Engineer: The target is a RES domain-containing protein from Pseudoxanthomonas: MSPALTAYSVTAGPAPTQTLALTVRPARWTSGATPVIYASEHAAAALLEYRAHLQSSPTEDLKLLQLQLPEAAVHELELGPDLPWRERPYREDVQALGDAWLARGNTLVARVPSSLIPHEYNLLINPQHPLFAQVQYAPTVAFRLDQRLG

The starting design is an 88-residue minibinder: SKEKEAIQKMKDALADPIMAKNVGLTPSQVAEIKAGLDELDAEAHDDDAPVTLTLLLLRQPNGKLHARIVVDPEGHPPIIKDVHFKNQ

Computed backbone of the complex, before any changes:
Amino acid sequence: MSPALTAYSVTAGPAPTQTLALTVRPARWTSGATPVIYASEHAAAALLEYRAHLQSSPTEDLKLLQLQLPEAAVHELELGPDLPWRERPYREDVQALGDAWLARGNTLVARVPSSLIPHEYNLLINPQHPLFAQVQYAPTVAFRLDQRLG
Amino acid sequence: SKEKEAIQKMKDALADPIMAKNVGLTPSQVAEIKAGLDELDAEAHDDDAPVTLTLLLLRQPNGKLHARIVVDPEGHPPIIKDVHFKNQ
């Protein structure tokens, strides 16, 4: 069992007091066959993930979203030492790892390495897992991207 | 098309009553979101551009929930559909 965690993500726009984002897209760790929540272990990493996907500087306020995850088992995806998971375009054999985790449904959370920051991790959160009902939202924090960051 | 595929995947996910309950949606709210997805399906582009579809569940300061569907096909502006639930 892992202790309780806070998961972070960043979004733009005038979000109300709480926001939950369910996303379908092909991504690094899942094919997008079902919705999954991508988040980061740290707020700064979440901002970097948001910034890395922008095509231009944001013109509006950003929101830091905080999900308080219950104490639960965390699945560590097993990456062989030679798996080229950092490659783009995203590889189907890497996506199959997250898809298999979702299909098993054993844990609320899977931890995966960040491609942006060595020694940091992102979190995959399964909204179909029974423990998702225990996820709580901390108040959303608004901020503006410092212009020095792009 | 990739937009229609993403729309169908979200519809299939919301049809799971465990998923709907977990995210705090009543059956009637699921039906209203599906209607919004159907409208977007009717207007979807017929190309293979990669698509991100996001369902945002937004809790207002008055405690009411509303949904926003964002369809973001590569090379096109995002399409936003707001769903304001009846009878909250």

How does it sit?

Analyst: All structures and outcomes here are computed predictions, not measurements. The binder's first strand pairs backbone to backbone with the target from Thr17 to Val24. On the binder's first helix, Lys9, Met10 and Ala13 cover a patch around target Val24 and Pro35. On its second helix, Asn22 hydrogen-bonds to the backbone of target Pro127 and His129 and touches target Phe132. Residues are the binder's unless I call them the target's.

Engineer: Is Lys9 to Tyr with Leu56 to Ile an upgrade for binding?

Analyst: No, it's a predicted sideways move, so the start remains the running best. Tyr9 adds target Gly32 to lysine's contacts, while Ile56 only grazes target Ala21, where leucine rests. The effects may cancel.

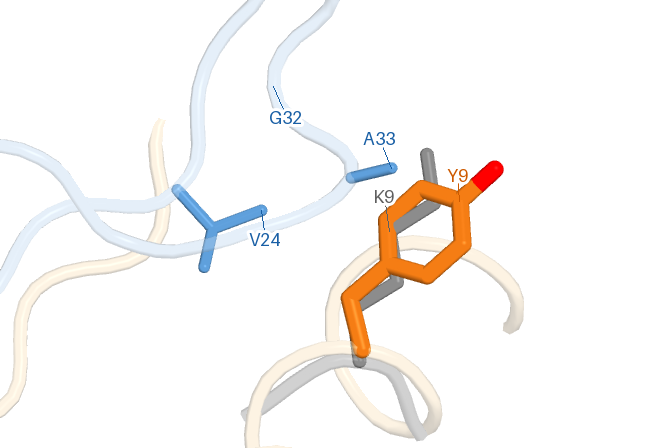
Lys9 to Tyr near target Val24, Gly32 and Ala33, with the old side chain gray, the new orange and target residues blue. Only one of the repeated predictions is pictured each time, with dashes for its possible hydrogen bonds; the discussion ignores those that don't recur across predictions.

Engineer: Tighter or looser binding after Leu53 to Asn and Arg59 to Glu?

Analyst: Neither, really, as modelled, so neither is kept. Both strand positions bind through backbone, which may explain the tolerance. Asn53 still pairs with target Val24, and Glu59 keeps target Thr17 while losing Gln18.

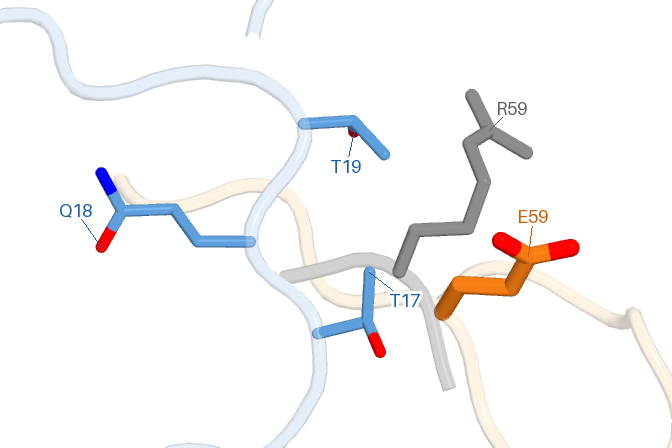
Arg59 to Glu near target Thr17, Gln18 and Thr19.

Engineer: Might Ala13 to Leu with Asn22 to Lys be expected to bind more poorly?

Analyst: Yes, far poorer binding is expected, and no reliable placement emerges. Lysine may be unable to reproduce asparagine's bonds to the target loop, though Leu13 could also contribute.

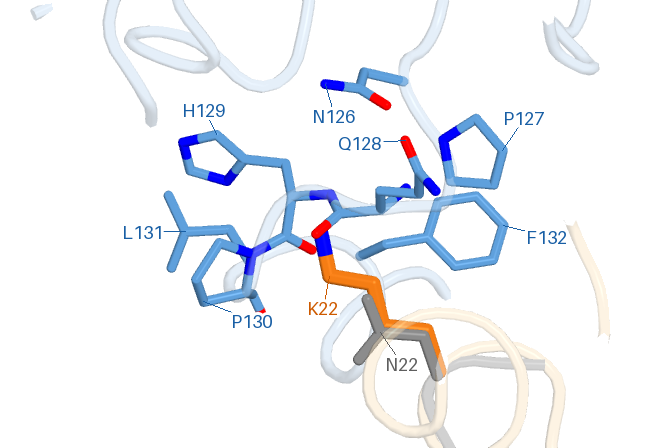
Asn22 to Lys, laid onto the earlier pose, near target Pro127, His129 and Phe132.

Engineer: How would you describe the impact of Asn22 to Gln and Arg59 to Tyr?

Analyst: Strongly negative, by prediction. The longer Gln22 still bonds to the target loop but leaves its Phe132, suggesting reach matters. Tyr59 lies against target Gln18 and loses the bonds to Thr17.

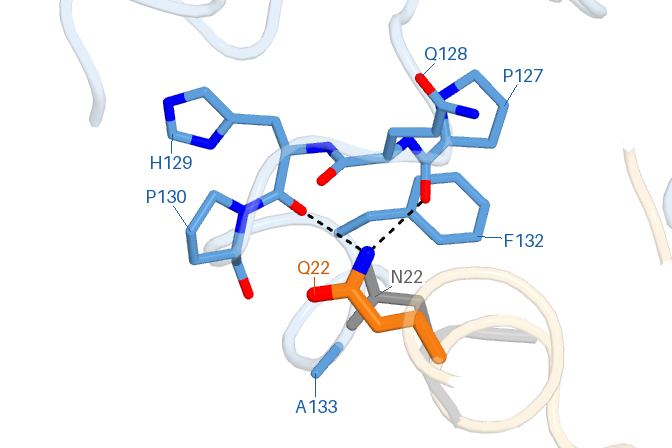
Asn22 to Gln near target Pro127, His129 and Phe132.

Engineer: Does Leu53 to Ala with Leu56 to Met reduce affinity?

Analyst: Yes, predicted affinity falls sharply. Ala53 keeps its backbone bond, but Met56 shifts from target Ala21 to Gln18. Thr54 loses its bond to target Thr23, and Met10 loses its contacts.

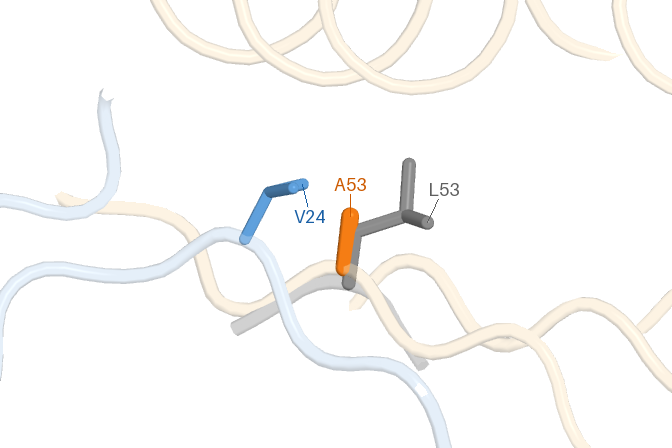
Leu53 to Ala near target Val24.

Engineer: Summarise the binding consequence of Met10 to Ile and Pro61 to Leu.

Analyst: Greatly reduced binding is predicted. Branched Ile10 touches target Val24 instead of Leu22 and Pro35, perhaps lacking methionine's reach. In a loop, Leu61 loses proline's faint contact with target Thr17.

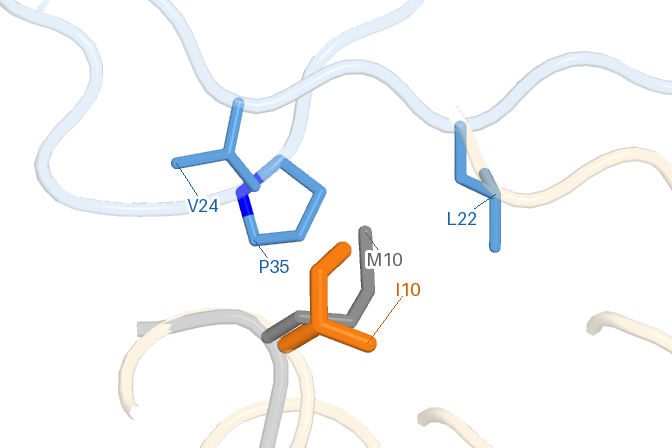
Met10 to Ile near target Leu22, Val24 and Pro35.

Engineer: Is Asn22 to Asp with Val23 to His an upgrade?

Analyst: No, it's a large predicted downgrade, with no dependable bound arrangement. Aspartate's side chain cannot donate asparagine's hydrogen bonds, and histidine may fit poorly where valine meets the target's nonpolar Leu20 and Leu22.

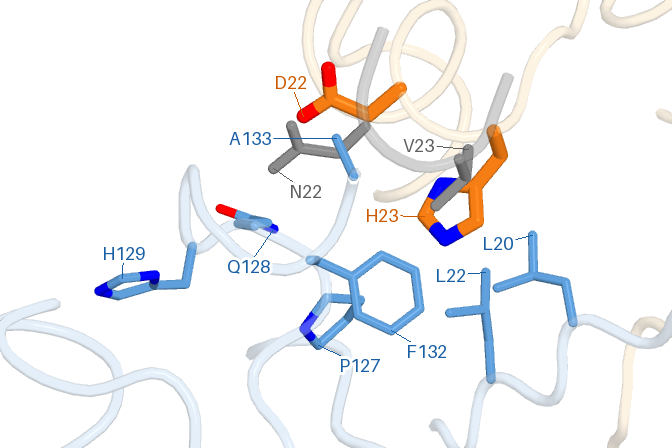
Asn22 to Asp and Val23 to His near target Leu20, Leu22, Pro127 and His129.

Engineer: Tighter or looser after Ala13 to Tyr and Leu56 to Tyr?

Analyst: Tighter, as predicted, and both enter the running best. Tyr13 keeps target Pro35, adds its Val24 and Thr34, and bonds to its Gly32 backbone. Tyr56 keeps target Ala21, reaches Thr19 and bonds to Thr11. Each ring plausibly covers more surface while delivering a hydroxyl to a polar partner.

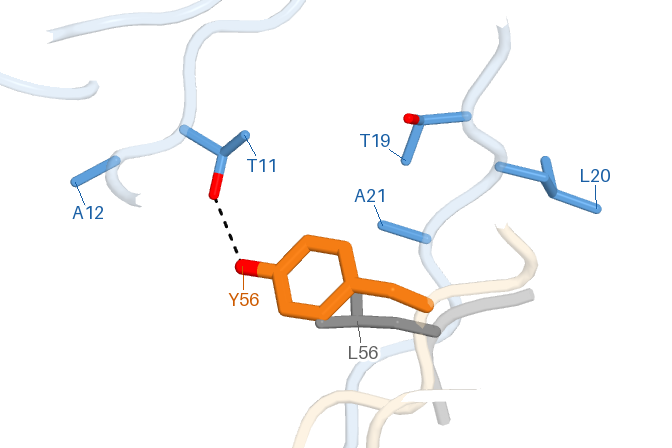
Leu56 to Tyr near target Thr11, Thr19 and Ala21.

Engineer: Might adding Thr54 to Leu and Arg59 to His give poorer binding?

Analyst: Yes, much poorer binding is expected. Leu54 touches target Thr23 but has no hydroxyl to bond with it, and leaves target Ala21. His59 preserves arginine's backbone bonds, making position 54 the likelier cause.

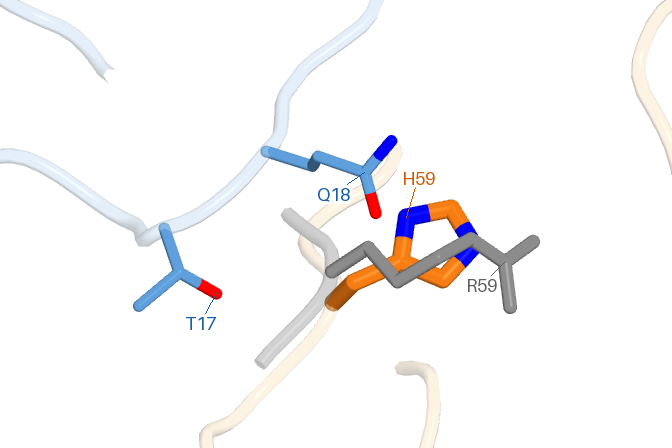
Arg59 to His near target Thr17 and Gln18.

Engineer: How would you describe the impact of Leu58 to Tyr and Arg59 to Phe?

Analyst: Positive, by prediction, and both carry forward. Tyr58 retains leucine's contacts, adds target Ala15 and bonds to the backbone of target Pro14. Phe59 gives up a bond to target Thr17 but rests against Gln18 and Tyr137. These target loops seem to suit broad rings.

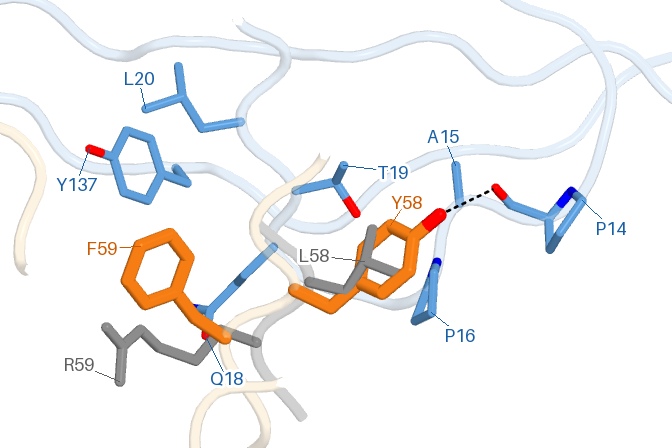
Leu58 to Tyr and Arg59 to Phe near target Pro14, Pro16, Gln18 and Tyr137.

Engineer: Does Lys9 to Tyr with Ile18 to His reduce affinity?

Analyst: Yes, computed affinity drops steeply. His18, on the second helix, loses a marginal contact with target Gln128. Tyr9 trades target Gly32 for Ala33, and Tyr13 loses its hydrogen bond and some packing. Since Tyr9 is tolerated alongside Ala13, the two tyrosines may compete for room.

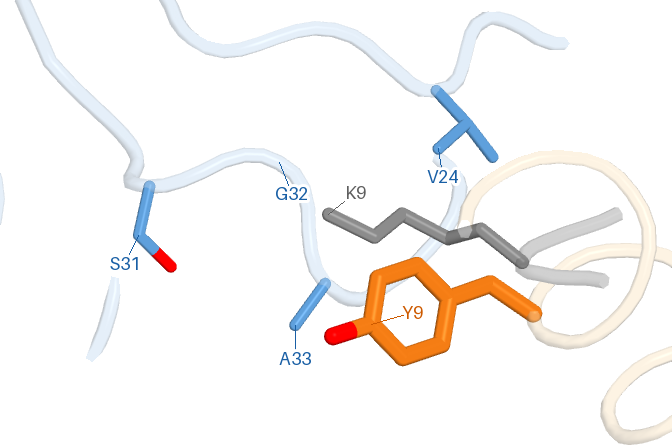
Lys9 to Tyr near target Val24, Gly32 and Ala33.

Engineer: Summarise the consequence of Ile18 to Glu and Asn22 to Ser.

Analyst: Much reduced binding is predicted, and the binder's position becomes uncertain. Ile18 hardly meets the target, so I suspect serine is too short to replace Asn22's bonds, though the new charge may matter.

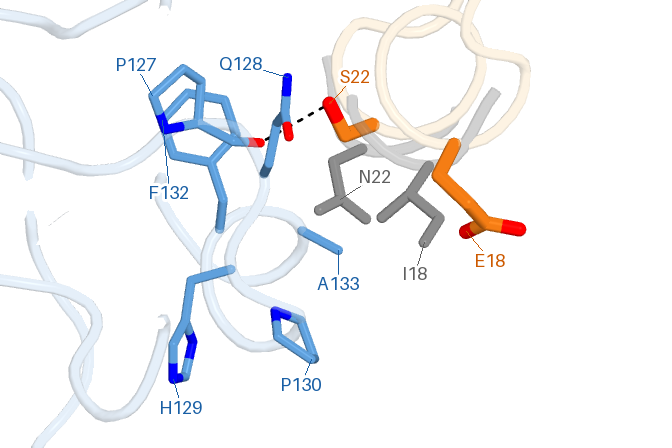
Asn22 to Ser and Ile18 to Glu near target Pro127, Gln128 and His129.

Engineer: Is Leu57 to Glu with Phe59 to Tyr an upgrade over the running best?

Analyst: No, this step is predicted to move sideways and isn't kept. Glu57 preserves leucine's contacts with target Leu20 and adds a backbone bond to target Thr19. Tyr59 exchanges target Gln18 and Tyr137 for a bond to Thr17. Gains and losses may balance.

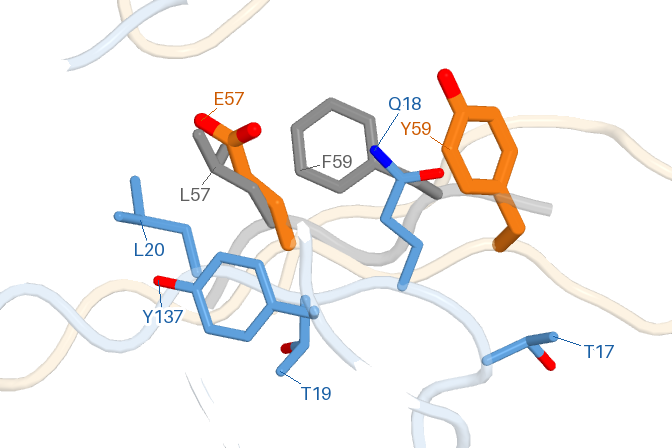
Leu57 to Glu and Phe59 to Tyr near target Thr17, Leu20 and Tyr137.

Engineer: Tighter or looser after Tyr13 to Ala and Tyr58 to Phe?

Analyst: Looser, as modelled. Ala13 reaches only target Pro35. Phe58 keeps the ring contacts but, lacking the hydroxyl, loses the bond to target Pro14. Either loss could be responsible.

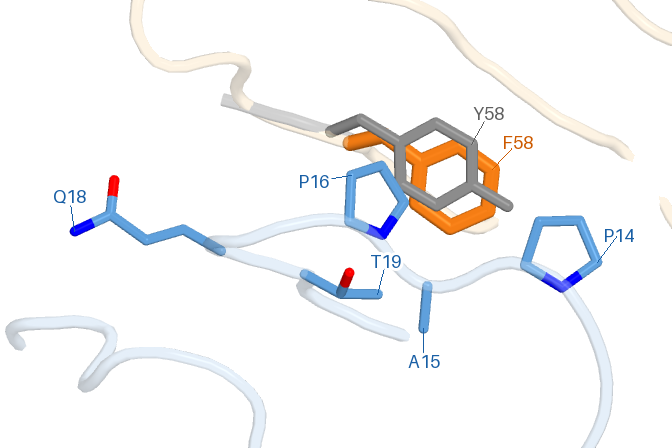
Tyr58 to Phe near target Pro14, Ala15 and Pro16.

Engineer: Might Leu55 to Tyr with Phe59 to Leu bind more poorly?

Analyst: Yes, far poorer binding is expected. Tyr55 meets target Leu22 as leucine does, but Leu59 loses target Gln18 and Tyr137. Tyr58's hydrogen bond also goes, suggesting the strand's end sits less well.

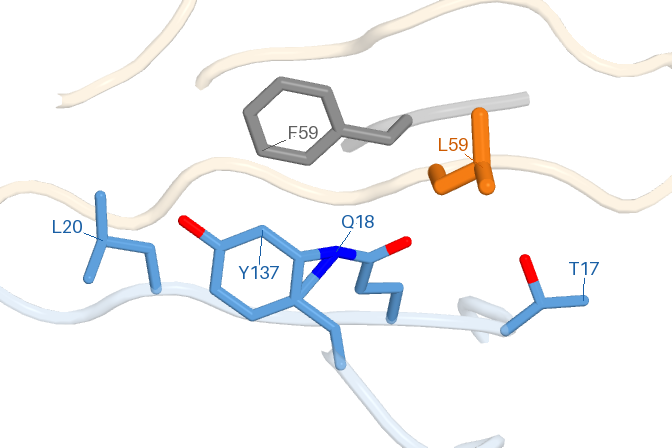
Phe59 to Leu near target Gln18 and Tyr137.

Engineer: How would you describe the impact of Thr54 to Met and Phe59 to Gln?

Analyst: The predicted impact is strongly negative. Met54, like leucine, touches target Thr23 without threonine's bond. Gln59 leaves target Gln18 and Tyr137, merely brushing Pro16 and Thr17, and Tyr58 again loses its bond.

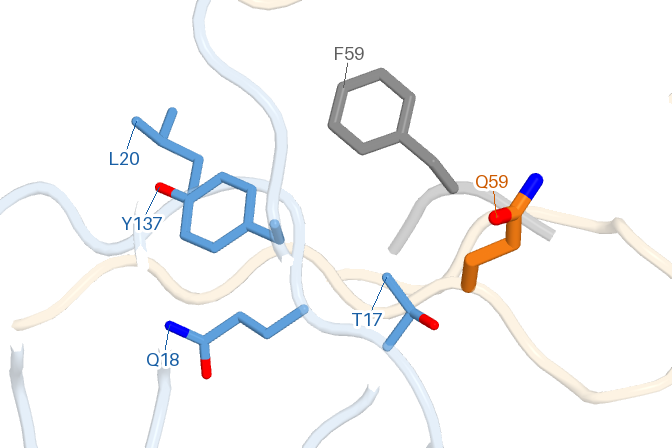
Phe59 to Gln near target Thr17, Gln18 and Tyr137.

Engineer: Does Ala6 to Ile with Asn22 to Phe reduce affinity?

Analyst: Yes, expected affinity decreases greatly, with no trustworthy binding geometry. Ala6, on the first helix, only skims target Val24. The likelier problem is Phe22, a bulky ring unable to make asparagine's bonds.

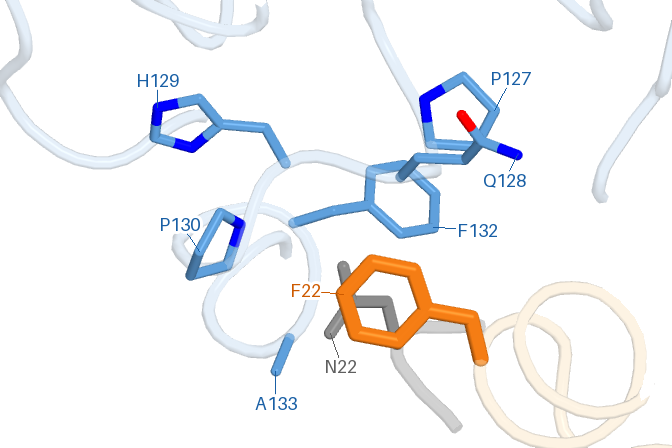
Asn22 to Phe near target Pro127, His129 and Phe132.

Engineer: Which design is best overall?

Analyst: The one carrying Ala13 to Tyr, Leu56 to Tyr, Leu58 to Tyr and Arg59 to Phe. It has a confidently modelled interface and is predicted to bind better than the start: SKEKEAIQKMKDYLADPIMAKNVGLTPSQVAEIKAGLDELDAEAHDDDAPVTLTLYLYFQPNGKLHARIVVDPEGHPPIIKDVHFKNQ

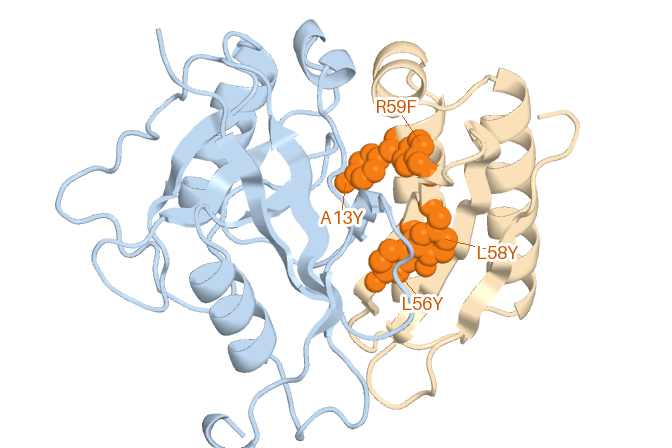
The final complex, with the target pale blue, the binder pale orange and changed side chains as orange spheres.

Engineer: What does this target want from a binder?

Analyst: The predictions favor a strand paired along target Gln18 to Val24, with Thr54's hydroxyl at target Thr23 and aromatic rings extending the contact. Tyrosines at 13, 56 and 58 each combine packing with a hydrogen bond, while Phe59 reaches target Tyr137. On the helices, they favor flexible, nonpolar Met10 and the short amide of Asn22.

They disfavor replacing Asn22, making position 54 nonpolar, putting leucine or glutamine at 59, or placing Tyr9 beside Tyr13. Positions 53 and 57 appear to tolerate some polar side chains while their backbone pairing holds. Every step pairs two changes, so each single-position preference remains an inference.